Nanobody design against the transcriptional regulator MraZ

The target is the transcriptional regulator MraZ from Candidatus Woykebacteria, possibly a single domain of it.

Target sequence: MFLGEHPTTLDDKRRLYLPKKIRDFLKNSELVFSRGFESCIFVWLREDWERANQKNLDNPITDLGARNIRRYLFSGAEILLADKLGRCLVPDHLTKYAHLKSEIVLIGAGDHFEIWDKELWNQYFDILEAQ

Starting nanobody, numbered sequentially rather than by an antibody scheme: QVQLQESGGGSVQAGGSLKLSCAASGRTFSIYNVGWFRQAPGQDREFVATITPLGSTVYADSVKGRFTISRDNAKNTGYLQMNSLKPEDTAVYYCAAFRFLRASGFKLRSYWGQGTQVTVSS

All structures here are modeled, and every effect on binding is a prediction drawn from them, not a measurement.

In trial 1, L54V+S56T+R99I+G105R probably impairs binding severely, and the model cannot place the variant with confidence. In the starting design, CDR2 Leu54 rests against target Ser39, Leu120, Tyr124 and Ile127, while Ser56 hydrogen bonds to target Ser39, His99 and the Tyr97 backbone. Valine has less reach and threonine adds a methyl group, so both could disturb this fit. CDR3 Arg99 and Gly105 make little or no contact, though changing them could reshape their loop. The starting design remains the current lead.

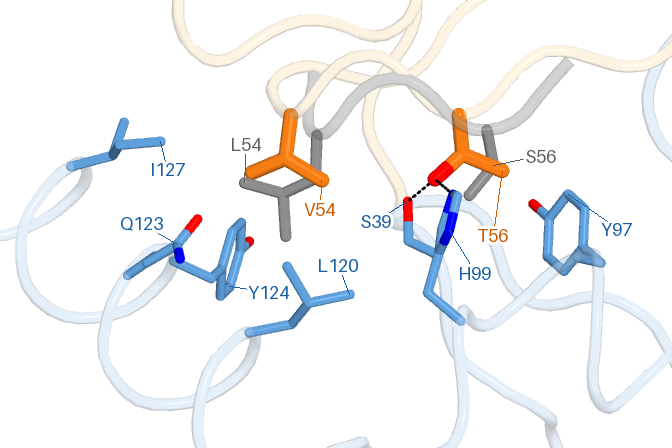
S56T and L54V near target Ser39, Tyr97, His99, Leu120 and Tyr124, with old side chains in gray, new ones in orange and target residues in blue. The close-ups each come from a single predicted structure, whose polar contacts are dashed; the description keeps to bonds found in a majority of the models.

The V58K+L108I variant of trial 2 will presumably show far weaker predicted binding than the current lead. CDR2 Val58 lies against target Arg35, Tyr72 and Tyr97, and CDR3 Leu108 against target Ala66 and Ile69. The variant has no reliable pose to inspect, but a lysine beside Arg35 could bring charge repulsion, and isoleucine's branch near the backbone may fit poorly. Neither mutation is kept.

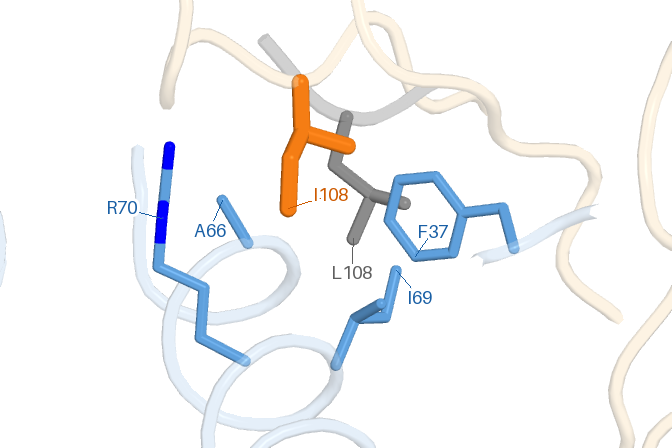
L108I beside target Phe37, Ala66, Ile69 and Arg70.

Looking at I31K+T52I+F98L+F106I in trial 3, the predicted binding verdict is strongly unfavorable. In the current lead, CDR1 Ile31 touches target Gln131, CDR2 Thr52 hydrogen bonds to target Ser39, and CDR3 Phe98 and Phe106 contact target Ile69 and Phe37, respectively. The mutations add a charge and remove a hydroxyl and both rings. No dependable complex emerges, so the cause is unresolved and the set is dropped.

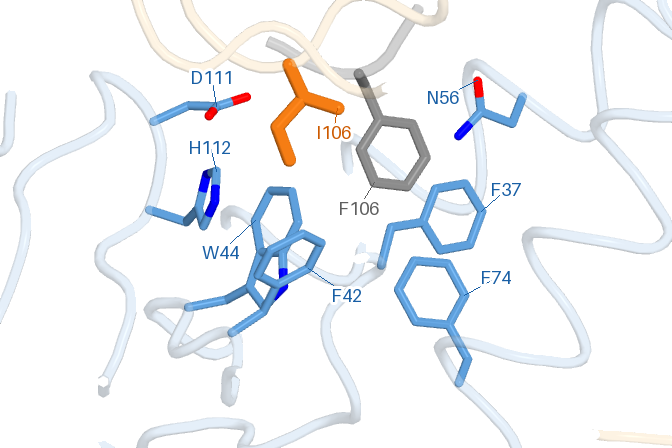
F106I among target Phe37, Phe42, Trp44 and Phe74.

In trial 4, T28S+I31M+P53I probably makes no real difference to modeled binding. In CDR1, Ser28 loses threonine's faint contact with target Gln131, while Met31 keeps Gln131 and adds Ile127. CDR2 Ile53 reaches target Glu38 and Tyr124, where proline only grazed Ile127, but binder Leu54 loses its own hold on Ile127. These gains and losses may cancel, and the current lead stands.

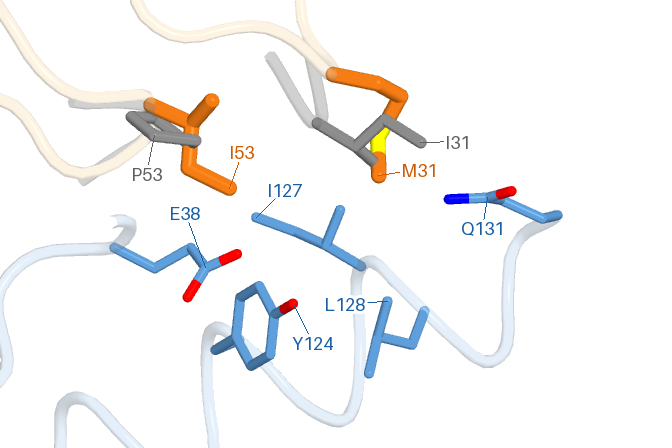
I31M and P53I near target Glu38, Tyr124, Ile127 and Gln131.

The L54F+F100Y+K107R variant of trial 5 will presumably show stronger predicted binding than the current lead. Phe54 retains target Ser39, Leu120 and Tyr124, exchanges Ile127 for Glu38 and Gln123, and makes a backbone hydrogen bond to His99. In CDR3, Phe100 lay against target Phe37, Ile69 and Leu73, whereas Tyr100 sits against Phe37, Phe42 and His112, with its backbone bonded to Glu38. Binder Arg107 only brushes target Arg70. Better aromatic packing at 54 and 100 plausibly outweighs a lost hydrogen bond from binder Asn33, though neither mutation is tested alone. All three are carried forward.

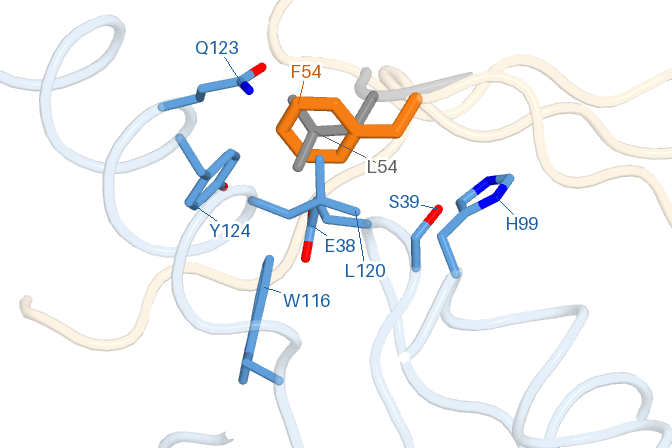
L54F among target Glu38, Ser39, His99, Leu120, Gln123 and Tyr124.

Looking at F98L+G105N in trial 6, the predicted binding verdict is favorable. Binder Phe98 contacted target Phe37, Ile69 and Tyr72, yet Leu98 hardly reaches Ile69, and Asn105, like the glycine before it, has no steady partner. Elsewhere, framework Phe37 and Phe47 pick up target Gly65 and Ile69, respectively, and binder Arg102 settles against target Glu114, while CDR2 sheds some packing. The contacts do not clearly explain the gain. This variant becomes the current lead.

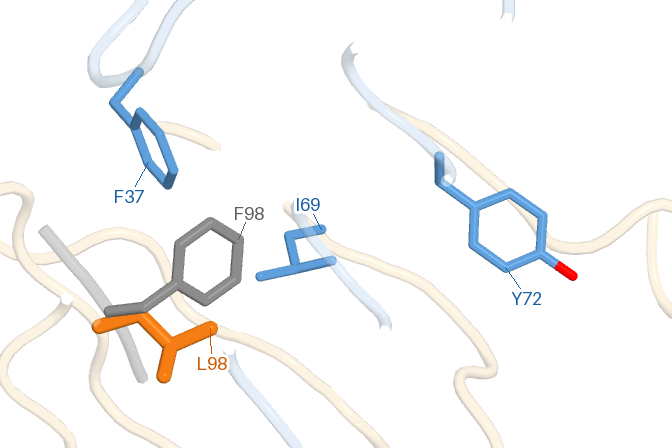
F98L beside target Phe37, Ile69 and Tyr72.

In trial 7, S30D+G55D probably impairs modeled binding severely, leaving no trustworthy pose. CDR1 Ser30 and CDR2 Gly55 only skim target Ile127 and His99, respectively, so lost contacts explain little. Aspartate may be costly to desolvate near the hydrophobic Ile127, or it may strain the CDR2 turn. Both mutations are discarded.

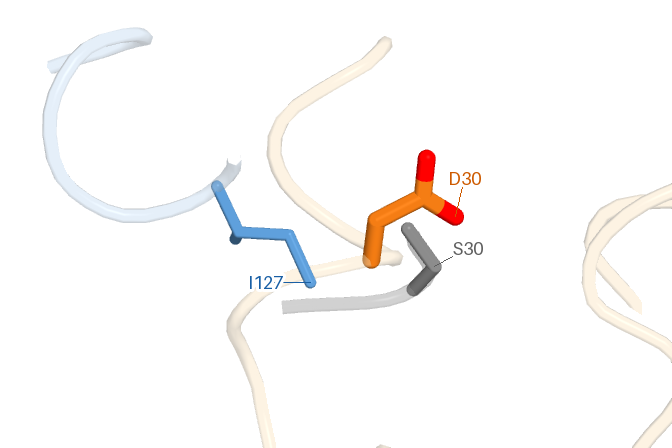
S30D next to target Ile127.

The T50D+T52D variant of trial 8 will presumably show much weaker predicted binding than the current lead, and its placement is uncertain. In CDR2, Thr50 touches target Ile69, and Thr52 lies against target Glu38 while hydrogen bonding to Ser39. The mutations would put one carboxylate against a hydrophobic side chain and the other beside a like charge, and either could be costly. The threonines stay.

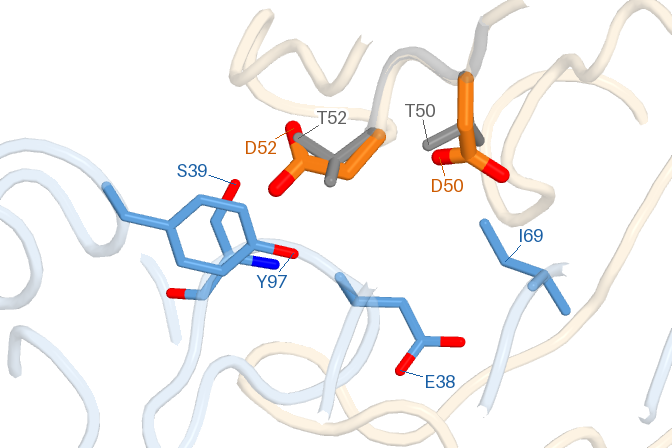
T52D and T50D near target Glu38, Ser39, Ile69 and Tyr97, with the variant laid onto the earlier design's pose.

Looking at S56G+Y100H+S110Y in trial 9, the predicted binding verdict is strongly unfavorable. Gly56 gives up serine's hydrogen bonds to target Ser39, His99 and the Tyr97 backbone. His100 keeps target Phe37 and Phe42 but no longer reaches His112. CDR3 Tyr110 leans on target Asp63 in place of serine's hydrogen bond to it. The lost polar network at 56 is a likely contributor, although the mutations cannot be separated. None is kept.

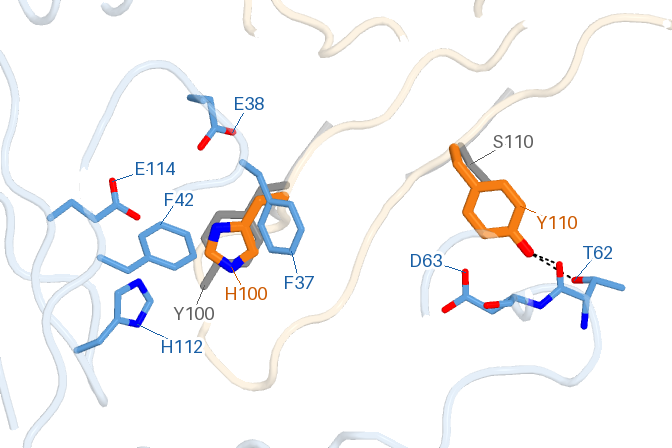
Y100H and S110Y with target Phe37, Phe42, Asp63 and His112.

In trial 10, I31L+L108M probably impairs modeled binding. Binder Leu31 retains target Ile127 and Leu128 but trades Gln131 for Tyr124. Binder Met108 retains target Phe37 and Ala66 and adds Ile69. The contacts offer no obvious reason for the decline, though isoleucine's shape may fit better, or flexible methionine may cost more to hold still. The current lead is unchanged.

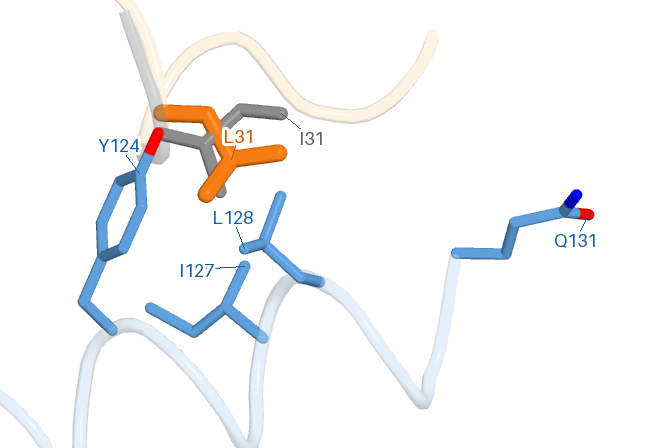
I31L against target Tyr124, Ile127, Leu128 and Gln131.

The F54N+R99I variant of trial 11 will presumably show far weaker predicted binding than the current lead, with no credible pose. A small polar asparagine is unlikely to replace the packing of binder Phe54 against target Leu120, Gln123 and Tyr124. Binder Arg99 only grazes target Glu38, Tyr124 and Leu128, but R99I also featured in the trial 1 loss, so it may share the blame. The pair is dropped.

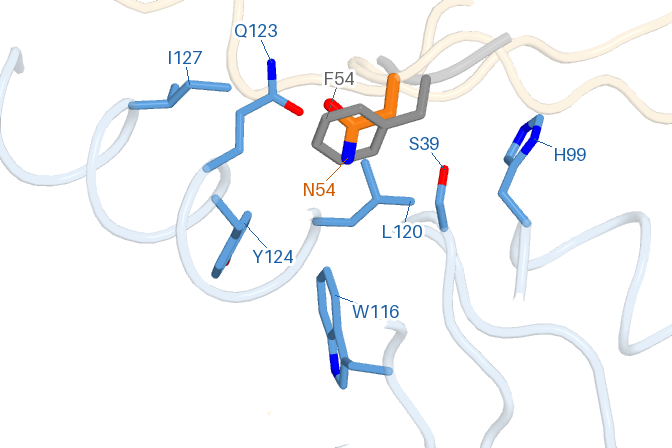
F54N among target Ser39, His99, Leu120, Gln123 and Tyr124.

Looking at I31L+Y100F+R107E in trial 12, the predicted binding verdict is unfavorable. This time Leu31 keeps the same partners as isoleucine. Phe100 holds target Phe37 but loses Phe42 and His112, which suggests that tyrosine's hydroxyl helps seat the ring. Glu107 makes no lasting contact despite the nearby target Arg70, and binder Arg102 loses its packing on target Glu114. I31L is now common to two weaker variants and may also contribute. Nothing is carried forward.

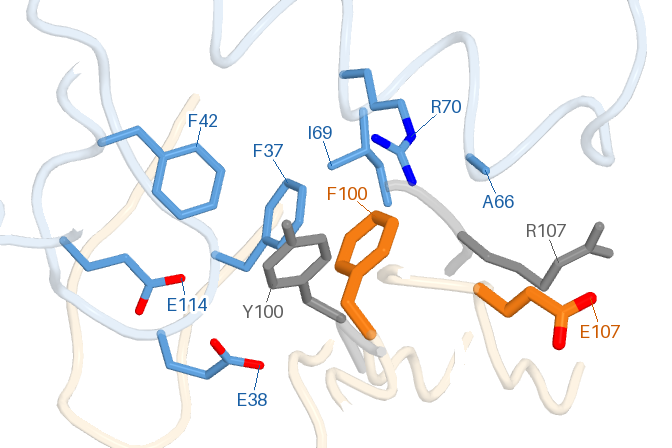
Y100F and R107E near target Phe37, Phe42, Arg70 and Glu114.

In trial 13, G55H+L98F+F106W+S110F probably improves modeled binding. In the current lead, binder Phe106 occupies a pocket formed by target Phe42, Trp44, Ala52 and Phe74, with a backbone hydrogen bond to Arg70. Trp106 preserves that bond and exchanges Phe42 for packing on Asn56 and Arg70. Phe110 gives up serine's bond to target Asp63 and covers Ala66 and Ile69, and the restored Phe98 also rests on Ile69. His55, like glycine, barely meets target His99. CDR1 gains hydrogen bonds from the Ile31 backbone to target Tyr124 and from Asn33 to target Glu38. Fuller burial of hydrophobic surface is a reasonable explanation, with no single mutation isolated. All four enter the current lead.

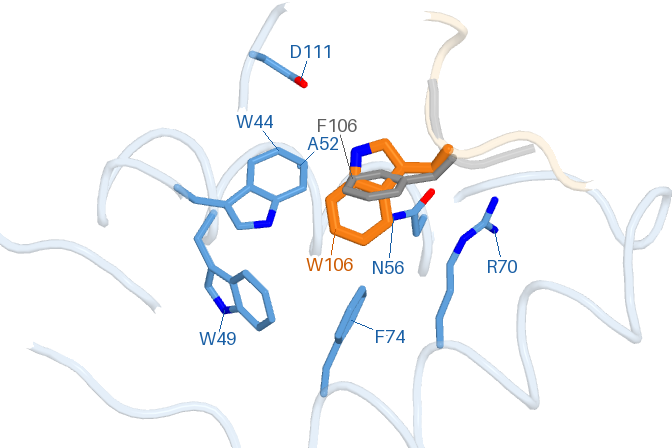
F106W among target Trp44, Ala52, Asn56, Arg70 and Phe74.

The I31G+H55Y+S56R+Y100M variant of trial 14 will presumably show much weaker predicted binding than the current lead, and the model finds no convincing complex. Glycine removes the side chain that lies on target Ile127, Leu128 and Gln131, and arginine is probably too large for the niche of binder Ser56. Methionine can reproduce neither the ring packing of Tyr100 nor its hydrogen bond to target His112. Binder His55 has little contact to lose. The set is discarded.

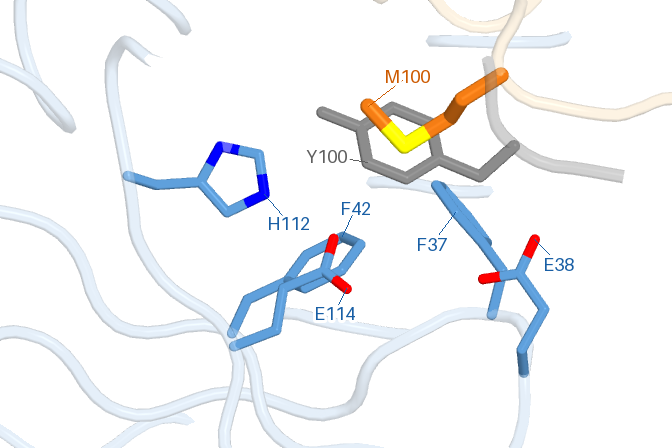
Y100M near target Phe37, Glu38, Phe42 and His112.

Looking at T28S+F54E in trial 15, the predicted binding verdict is strongly unfavorable. Glu54 gains a hydrogen bond to target Ser39 and keeps Leu120 and the backbone bond to His99, but loses Gln123 and Tyr124. Ser28 drops the hydrogen bond that threonine now makes to target Gln131, and binder Ile31 and Asn33 lose their recently gained bonds. T28S was part of a neutral variant in trial 4, so replacing the ring with a charge is the likelier cause, though Thr28 was less engaged then. Neither mutation is kept.

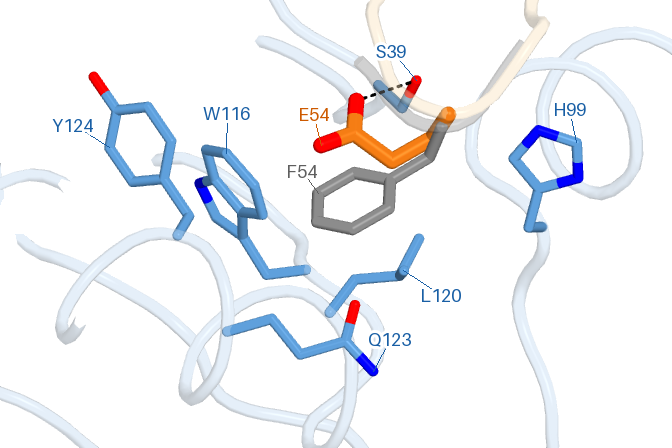
F54E among target Ser39, His99, Leu120, Gln123 and Tyr124.

In trial 16, T52Y+F54D+H55Y+R102I probably impairs modeled binding severely. CDR3 Arg102 forms salt bridges with target Glu38 and Glu114 and lies against Trp121, and isoleucine would leave those acids without their partner. In CDR2, the mutations add bulk at the Thr52 bond to target Ser39, replace the Phe54 ring with a charge and enlarge the peripheral His55. With no reliable pose, these effects cannot be ranked. The current lead stands.

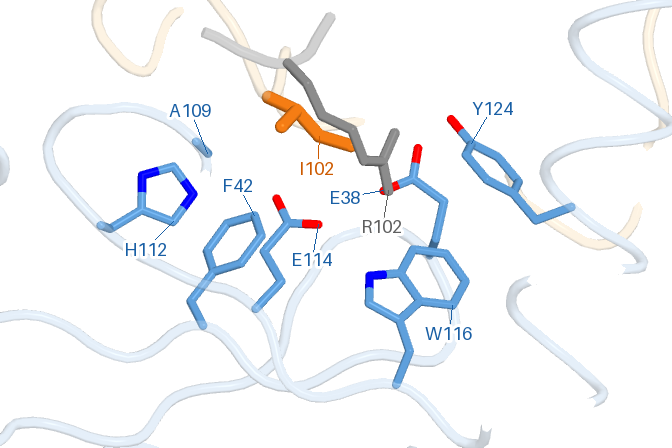
R102I near target Glu38, Phe42, His112 and Glu114.

The F54T+S56Y variant of trial 17 will presumably show far weaker predicted binding than the current lead, and it cannot be placed confidently. Threonine seems too short to cover target Leu120, Gln123 and Tyr124, while tyrosine seems too bulky to make serine's bonds to target Ser39, Tyr97 and His99. Both mutations are dropped.

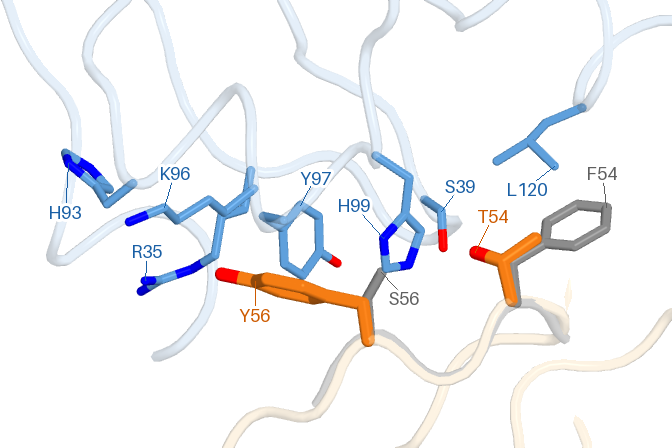
F54T and S56Y near target Ser39, Tyr97, His99 and Leu120, with the variant laid onto the earlier design's pose.

The best design overall is the trial 13 variant, which differs from the start by L54F+G55H+F100Y+G105N+F106W+K107R+S110F. It has a confidently modeled interface and is predicted to bind far better than the starting nanobody.

Final sequence: QVQLQESGGGSVQAGGSLKLSCAASGRTFSIYNVGWFRQAPGQDREFVATITPFHSTVYADSVKGRFTISRDNAKNTGYLQMNSLKPEDTAVYYCAAFRYLRASNWRLRFYWGQGTQVTVSS

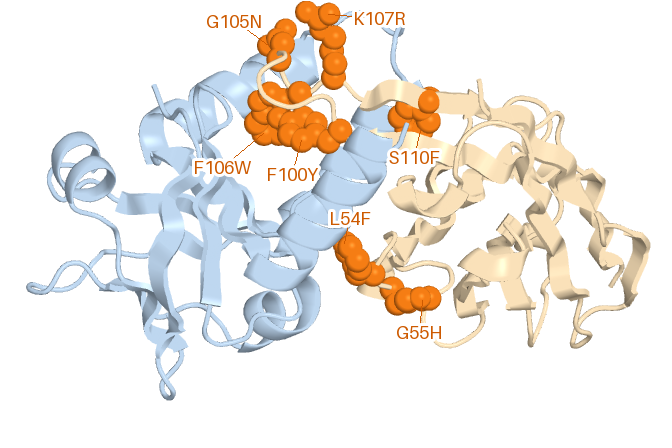
The whole final complex, with the target in pale blue, the binder in pale orange and the side chains that differ from the start as orange spheres.

Against MraZ, the predictions favor large aromatic side chains at several binder positions: Phe54 against target Leu120, Gln123 and Tyr124, Tyr100 against target Phe37, Phe42 and His112, and Trp106 in the pocket lined by target Trp44 and Phe74. They also favor hydrophobic cover of the target helix running from Gly65 to Leu73, supplied by binder Val58, Phe98, Leu108 and Phe110 and framework Phe37, Phe47 and Trp112. Position 98 appears flexible, since leucine and phenylalanine each feature in an improvement. Binder Ile31 suits the target's C-terminal helix, where methionine also seems tolerated.

The favored polar contacts are small hydroxyl side chains at binder 52 and 56 bonding to target Ser39, with Ser56 also holding Tyr97 and His99, and binder Arg102 paired with target Glu38 and Glu114. The predictions argue against small or polar replacements at 54, any departure from serine at 56, loss of the tyrosine at 100, and new acidic residues in CDR2. Because every trial combines mutations, these preferences are inferences from recurring patterns and modeled contacts.